A minibinder for hydrogenase maturation protease, one trial at a time

The starting design is an 80-residue minibinder that lays a short strand alongside a strand of its target, a bacterial hydrogenase maturation protease, and rests two helices on the neighboring surface. All structures and binding changes here are computational predictions, not experimental observations.

Target sequence: MILTVKSLIKNLNKNKILFYGYGNPGRQDDGLGVFFIDELIKYIKKNRLKNIYFDTNYQLNIEDALEISKYDSVIFIDAAKKIKKSFNFKKIKPLEINFYTTHNMLPENILFLCIKLYDKKPDAYLLTIKGYKWGVNEKPTEKALKNLKNALIYIKKLIKILYK

Starting binder sequence: HYRRRGPNPTEEEARRVTANVVSALKHLIRKAKASGSPEALLEVIQLAAIALQIRLNQGFITPAQKADDAQELKDEVLKN

On the binder's strand, Arg3 and Arg5 reach an acidic patch formed by the target's Asp55, Glu63, Asp64 and Glu67. The binder's helices cover a more hydrophobic area that includes target Ile62, Ile97, Phe99 and Leu117. Each trial makes substitutions in the parent sequence, meaning the best design so far, and is judged against it.

Is the tyrosine 2 to isoleucine variant predicted to bind the target more strongly? Yes, it appears to, and it becomes the parent sequence. Binder Tyr2 lies against target Ile37, Ile41, Phe54 and Thr56, while Ile2 keeps only Ile41 and Phe54. Isoleucine generally suits a strand, which may help, but the contacts alone do not explain the gain.

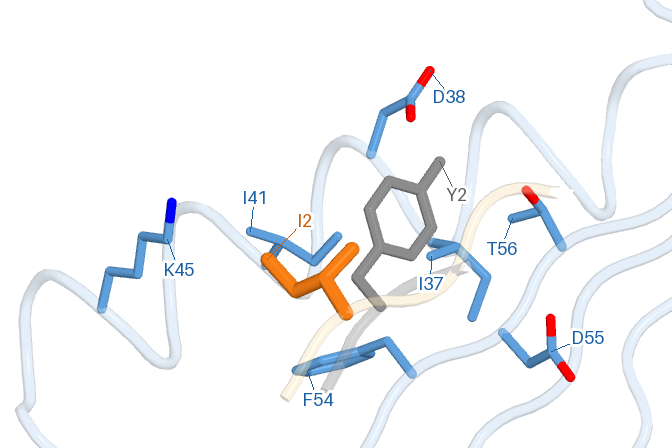
Tyrosine 2 to isoleucine beside target Ile37, Ile41 and Phe54, with the old side chain gray, the new one orange and target residues blue. Throughout, dashed lines are the polar contacts of just the one model drawn; some don't hold up in repeat predictions, and the text doesn't count them.

Is the glutamine 58 to threonine variant worse at binding than the parent sequence? Yes, it is predicted to be worse, and it is set aside. Binder Gln58 hydrogen bonds to the backbone of target Leu60 and Ile62 and rests against Asn61. Thr58 only grazes Asn61, probably being too short to reach those backbone groups. A new contact between binder Phe60 and target Glu63 apparently does not compensate.

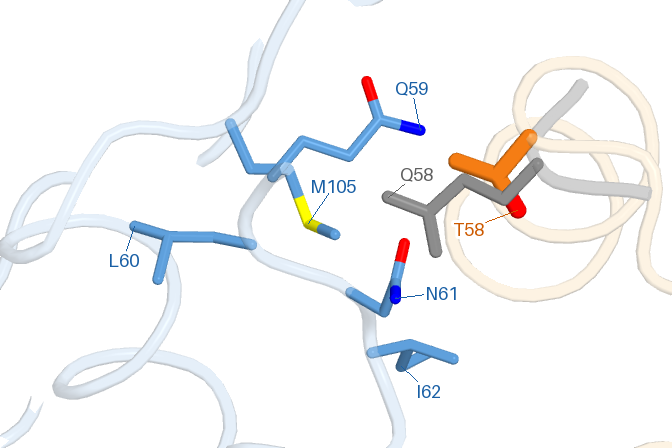
Glutamine 58 to threonine, with target Leu60, Asn61 and Ile62.

Is it true that histidine 1 to valine, together with alanine 49 to tyrosine, would leave binding unaffected? Yes, predicted binding is essentially unaffected, so the parent sequence stays. Binder Val1 keeps the contact with target Tyr53 and the backbone hydrogen bond to Phe54, a bond that needs no particular side chain. Binder Tyr49 leans on target Phe99, which the alanine hardly reaches, but the pair brings no net benefit.

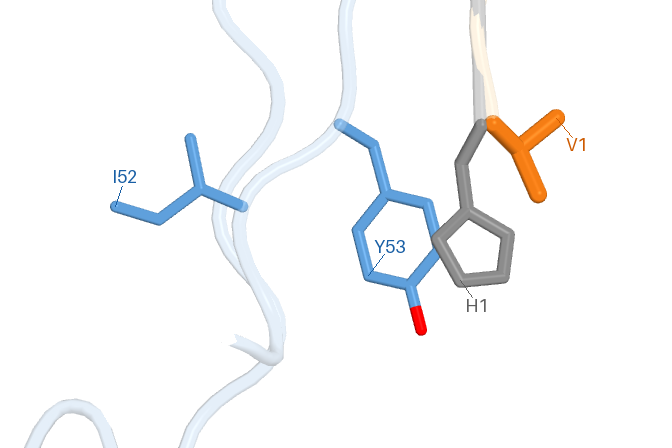
Histidine 1 to valine, next to target Ile52 and Tyr53.

Which direction does affinity move with arginine 5 to tryptophan? Downward, by prediction, and the substitution is dropped. Binder Arg5 forms salt bridges with target Asp55, Glu63 and Asp64, and hydrogen bonds with Tyr20 and, backbone to backbone, Thr56. Trp5 merely lies against Asn57 and Glu63. A bulky neutral ring seems a poor replacement for a positive charge among these carboxylates.

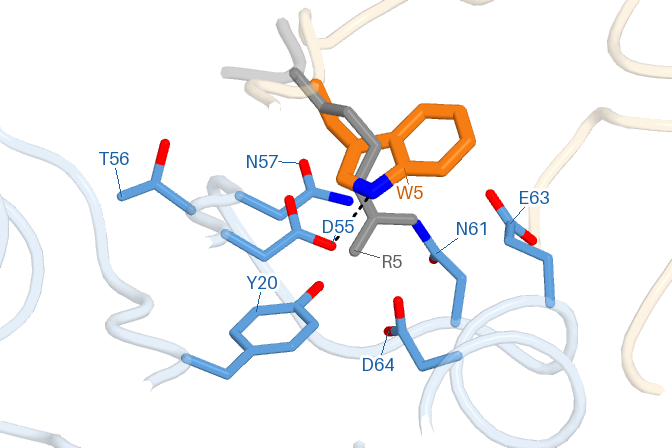
Arginine 5 to tryptophan, among target Asp55, Asn57, Glu63 and Asp64.

Is it worth combining lysine 26 to isoleucine, isoleucine 50 to leucine and glutamine 53 to glutamate? Probably, yes. A gain in binding is predicted, and all three enter the parent sequence. Binder position 26 has no lasting target contact in either form. Leu50 keeps target Ile97 but lets go of Asn98 and Phe99, while Glu53 keeps target Phe99 and loses Thr102. Nearby, binder Leu47 moves from target Ile97 to Leu117, and binder Ile54 gains target Leu113. The second helix may sit better this way, though no single substitution can be credited.

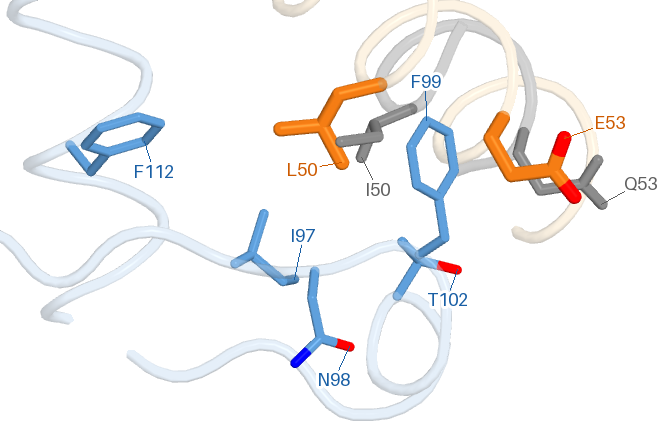
Isoleucine 50 to leucine and glutamine 53 to glutamate, near target Ile97, Phe99 and Thr102.

With leucine 50 to asparagine and phenylalanine 60 to histidine, would the binder hold the target more firmly? No, it is expected to hold less firmly, and neither is kept. Binder Asn50 still touches target Ile97 and adds Asn98, while binder His60 retains target Asn61 but loses Ile62. Both put a more polar side chain where a hydrophobic one meets a target isoleucine, so either could account for the decline.

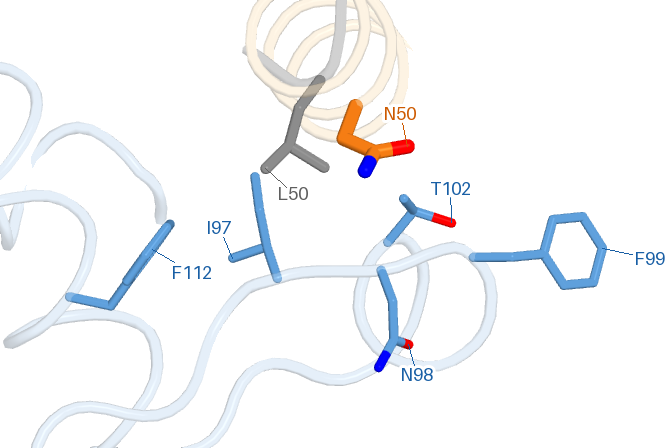
Leucine 50 to asparagine, with target Ile97, Asn98 and Phe99.

Is a variant with arginine 3 to alanine, arginine 5 to isoleucine and leucine 28 to proline predicted to bind more strongly? No, it appears to bind far more weakly, and it is discarded. Both arginines' salt bridges vanish, along with the strand's backbone hydrogen bonds to target Phe54 and Thr56, and the binder shifts position. Its Pro28 touches target Leu117 and Tyr118, but proline tends to disrupt helices. Losing the strand's attachment is a likely cause, though the proline's share cannot be separated.

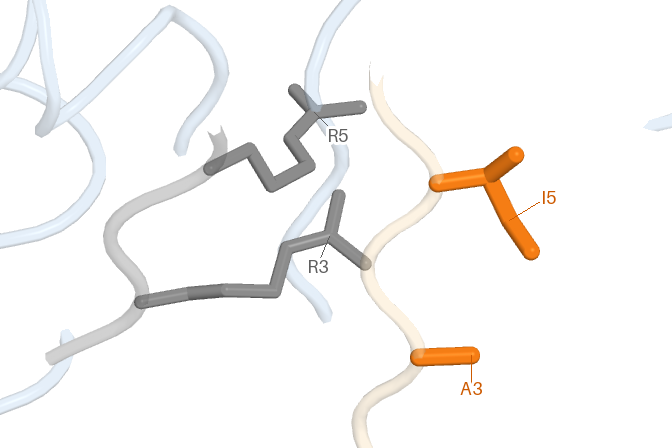
Arginine 3 to alanine and arginine 5 to isoleucine, with the old binder laid onto the new pose and no target residue near enough to draw.

Is the valine 21 to asparagine variant a poorer binder than the parent sequence? Yes, far poorer in the prediction, so the valine stays. Binder Val21, on the first helix, sits against target Ile62. With Asn21, the binder cannot be placed reliably on the target, so its new contacts are unknown. Burying a polar amide against a hydrocarbon side chain is plausibly costly.

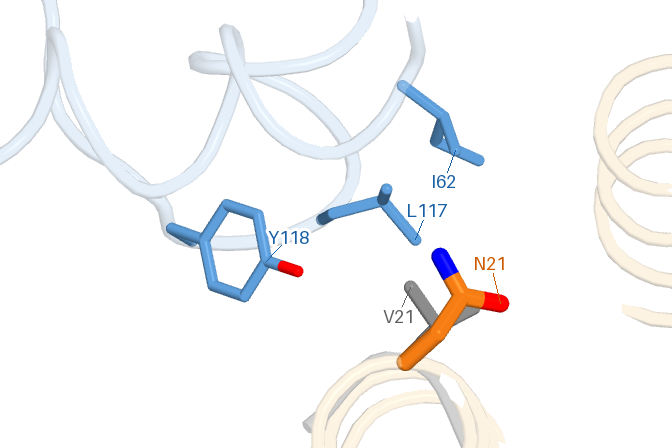
Valine 21 to asparagine, with the variant laid onto the earlier pose near target Ile62, Leu117 and Tyr118.

Would arginine 5 to tyrosine plus arginine 16 to lysine leave binding unaffected? No, computed binding drops sharply, and the parent sequence stands. Binder Tyr5 touches target Glu63 but makes none of the arginine's salt bridges or hydrogen bonds, and binder Lys16 does not keep Arg16's bridge to that same glutamate. The result echoes the tryptophan trial, although both substitutions may contribute.

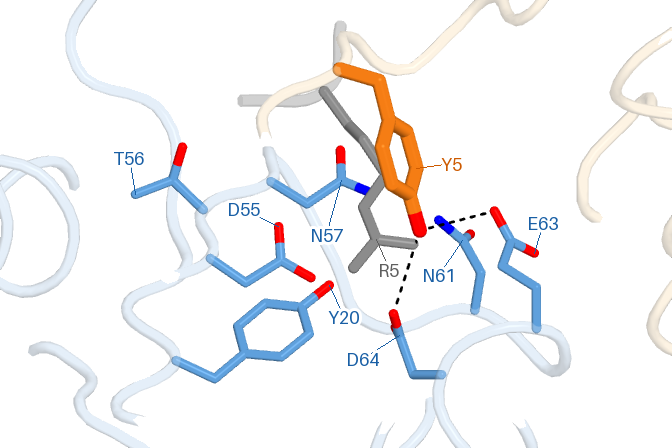
Arginine 5 to tyrosine, among target Asp55, Glu63 and Asp64.

Which way does affinity go with leucine 47 to asparagine? Steeply downward, as modelled, and the leucine is retained. Binder Leu47 nestles against target Lys116 and Leu117, whereas the Asn47 variant has no dependable bound arrangement. As at binder position 21, the inference is that this spot needs a nonpolar side chain, whether for the interface or for the binder's own fold.

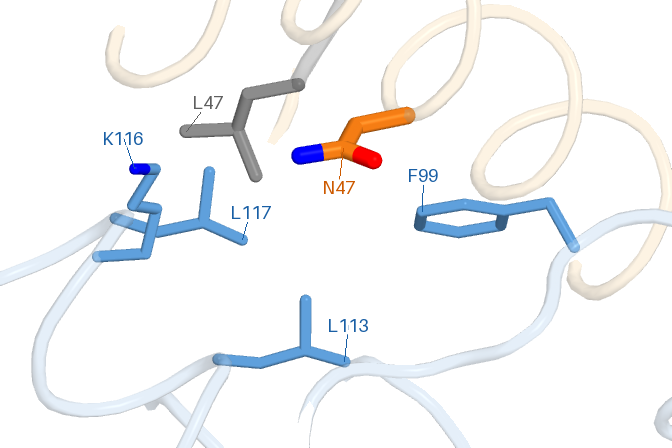
Leucine 47 to asparagine, near target Leu113, Lys116 and Leu117.

Is isoleucine 2 to tyrosine, along with arginine 55 to leucine, worth making? Probably, yes. Binding is predicted to improve, and this becomes the parent sequence. Binder Tyr2 regains target Ile37 and Thr56. Binder Leu55 contacts target Ile62 as the arginine does, but without bringing a charge to that hydrophobic residue. Since isoleucine beats tyrosine in the first trial, Leu55 may be the helpful change, but it is not tested alone.

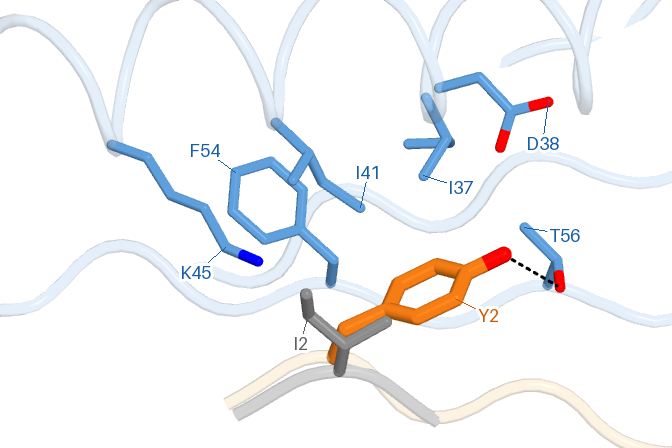
Isoleucine 2 to tyrosine, beside target Ile37, Ile41, Phe54 and Thr56.

Would tyrosine 2 to arginine and glutamine 58 to histidine give a firmer hold? No, the predicted hold is weaker, and both are left behind. Binder Arg2 trades the tyrosine's largely hydrophobic packing for a salt bridge with target Asp38. Binder His58 hydrogen bonds to target Gln59, Asn61 and the Thr102 backbone, but loses the bond to Ile62. Binder Arg5 also loses its backbone pairing with target Thr56. The new polar contacts seem not to repay these losses.

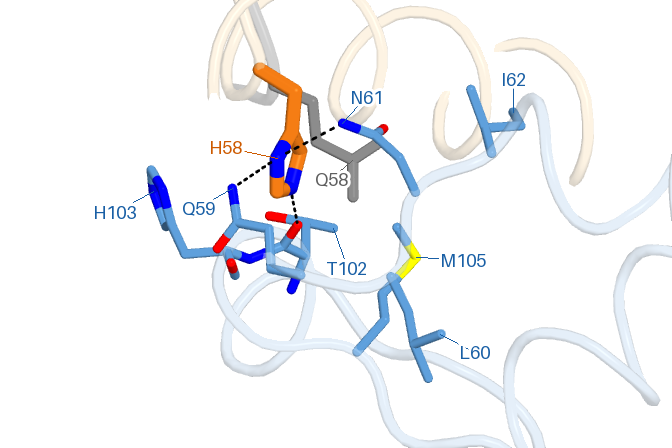
Glutamine 58 to histidine, with target Gln59, Asn61, Thr102 and His103.

Is a variant with tyrosine 2 to lysine, arginine 4 to glutamine and leucine 28 to tryptophan predicted to bind more strongly? No, it appears comparable, and the parent sequence is unchanged. Binder Lys2 only brushes target Phe54 and Asp55, binder Gln4 gives up a salt bridge with target Asp38, and the strand loses backbone hydrogen bonds. Meanwhile, binder Trp28 hydrogen bonds to the backbone of target Leu117, and binder Arg3 gains a bridge to target Asp64. The gains and losses may cancel.

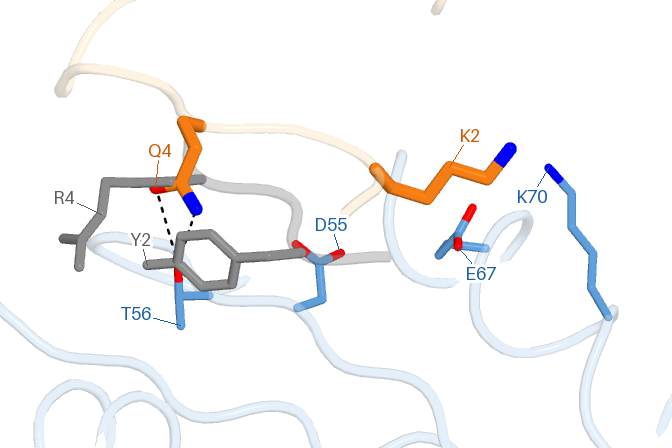
Tyrosine 2 to lysine and arginine 4 to glutamine, with the old binder laid onto the new pose near target Asp55, Thr56 and Glu67.

Is the alanine 24 to phenylalanine variant worse at binding than the parent sequence? Yes, it is predicted to be far worse, so the alanine remains. Both side chains touch target Tyr118, and the contacts do not explain the fall. One possibility is that there is too little room for a ring.

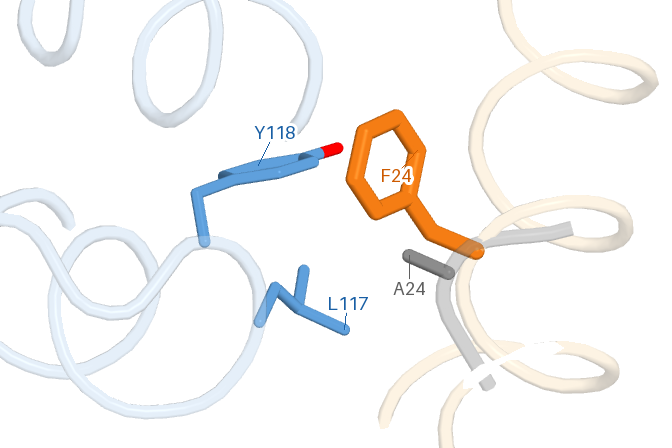
Alanine 24 to phenylalanine, beside target Leu117 and Tyr118.

Is it true that arginine 5 to lysine, arginine 16 to glutamine and leucine 28 to arginine would together leave binding unaffected? Yes, essentially no change is predicted, and they are not carried forward. Binder Lys5 keeps the bridges to target Asp55 and Asp64 and the hydrogen bonds to Tyr20 and Thr56, losing only Glu63, which suggests that positive charge does much of the work. Binder Gln16 gives up a faint contact with target Glu63, and binder Arg28 adds a hydrogen bond to the backbone of target Lys116.

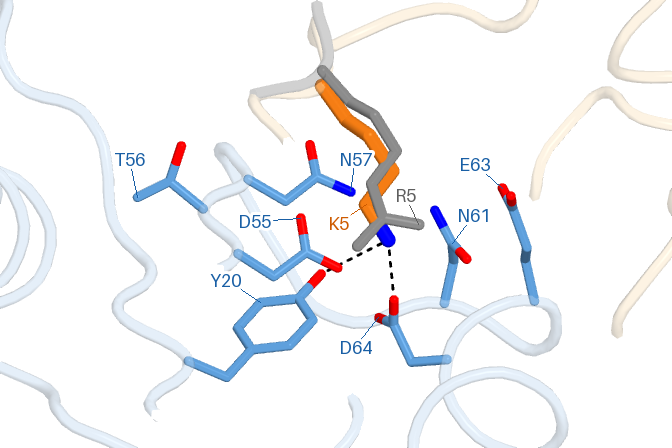
Arginine 5 to lysine, among target Tyr20, Asp55 and Asp64.

The best design comes from the eleventh trial and is predicted to bind far better than the start. It carries Ile26, Leu50, Glu53 and Leu55, with position 2 back at tyrosine.

Final binder sequence: HYRRRGPNPTEEEARRVTANVVSALIHLIRKAKASGSPEALLEVIQLAALALEILLNQGFITPAQKADDAQELKDEVLKN

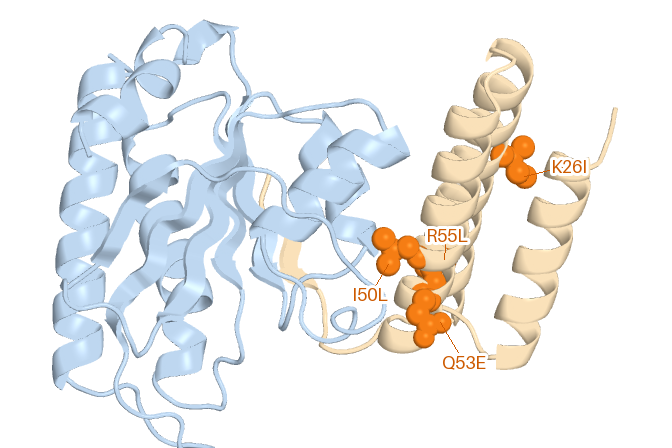
The final complex, with the target pale blue, the binder pale orange and the side chains that differ from the start as orange spheres.

The predictions favor a binder strand that pairs with target Phe54 and Thr56 and presents positive charge to the acidic patch through positions 3 and 5. Lysine appears tolerable at position 5, while every variant with an uncharged residue there fares worse. Binder position 2 is more forgiving, with both tyrosine and isoleucine appearing in improved designs.

On the helices, the predictions favor hydrophobic side chains: binder Val21, Ile54 and Leu55, joined by loop residue Phe60, around target Ile62, binder Leu47 against target Leu117, and binder Leu50 against target Ile97. They also favor a small residue at binder position 24 and a glutamine at 58 that reaches the target's backbone. The changes to avoid are polar replacements such as asparagine at binder positions 21 and 47, a bulky ring at 24, a shortened side chain at 58 and loss of the positive charge at 5.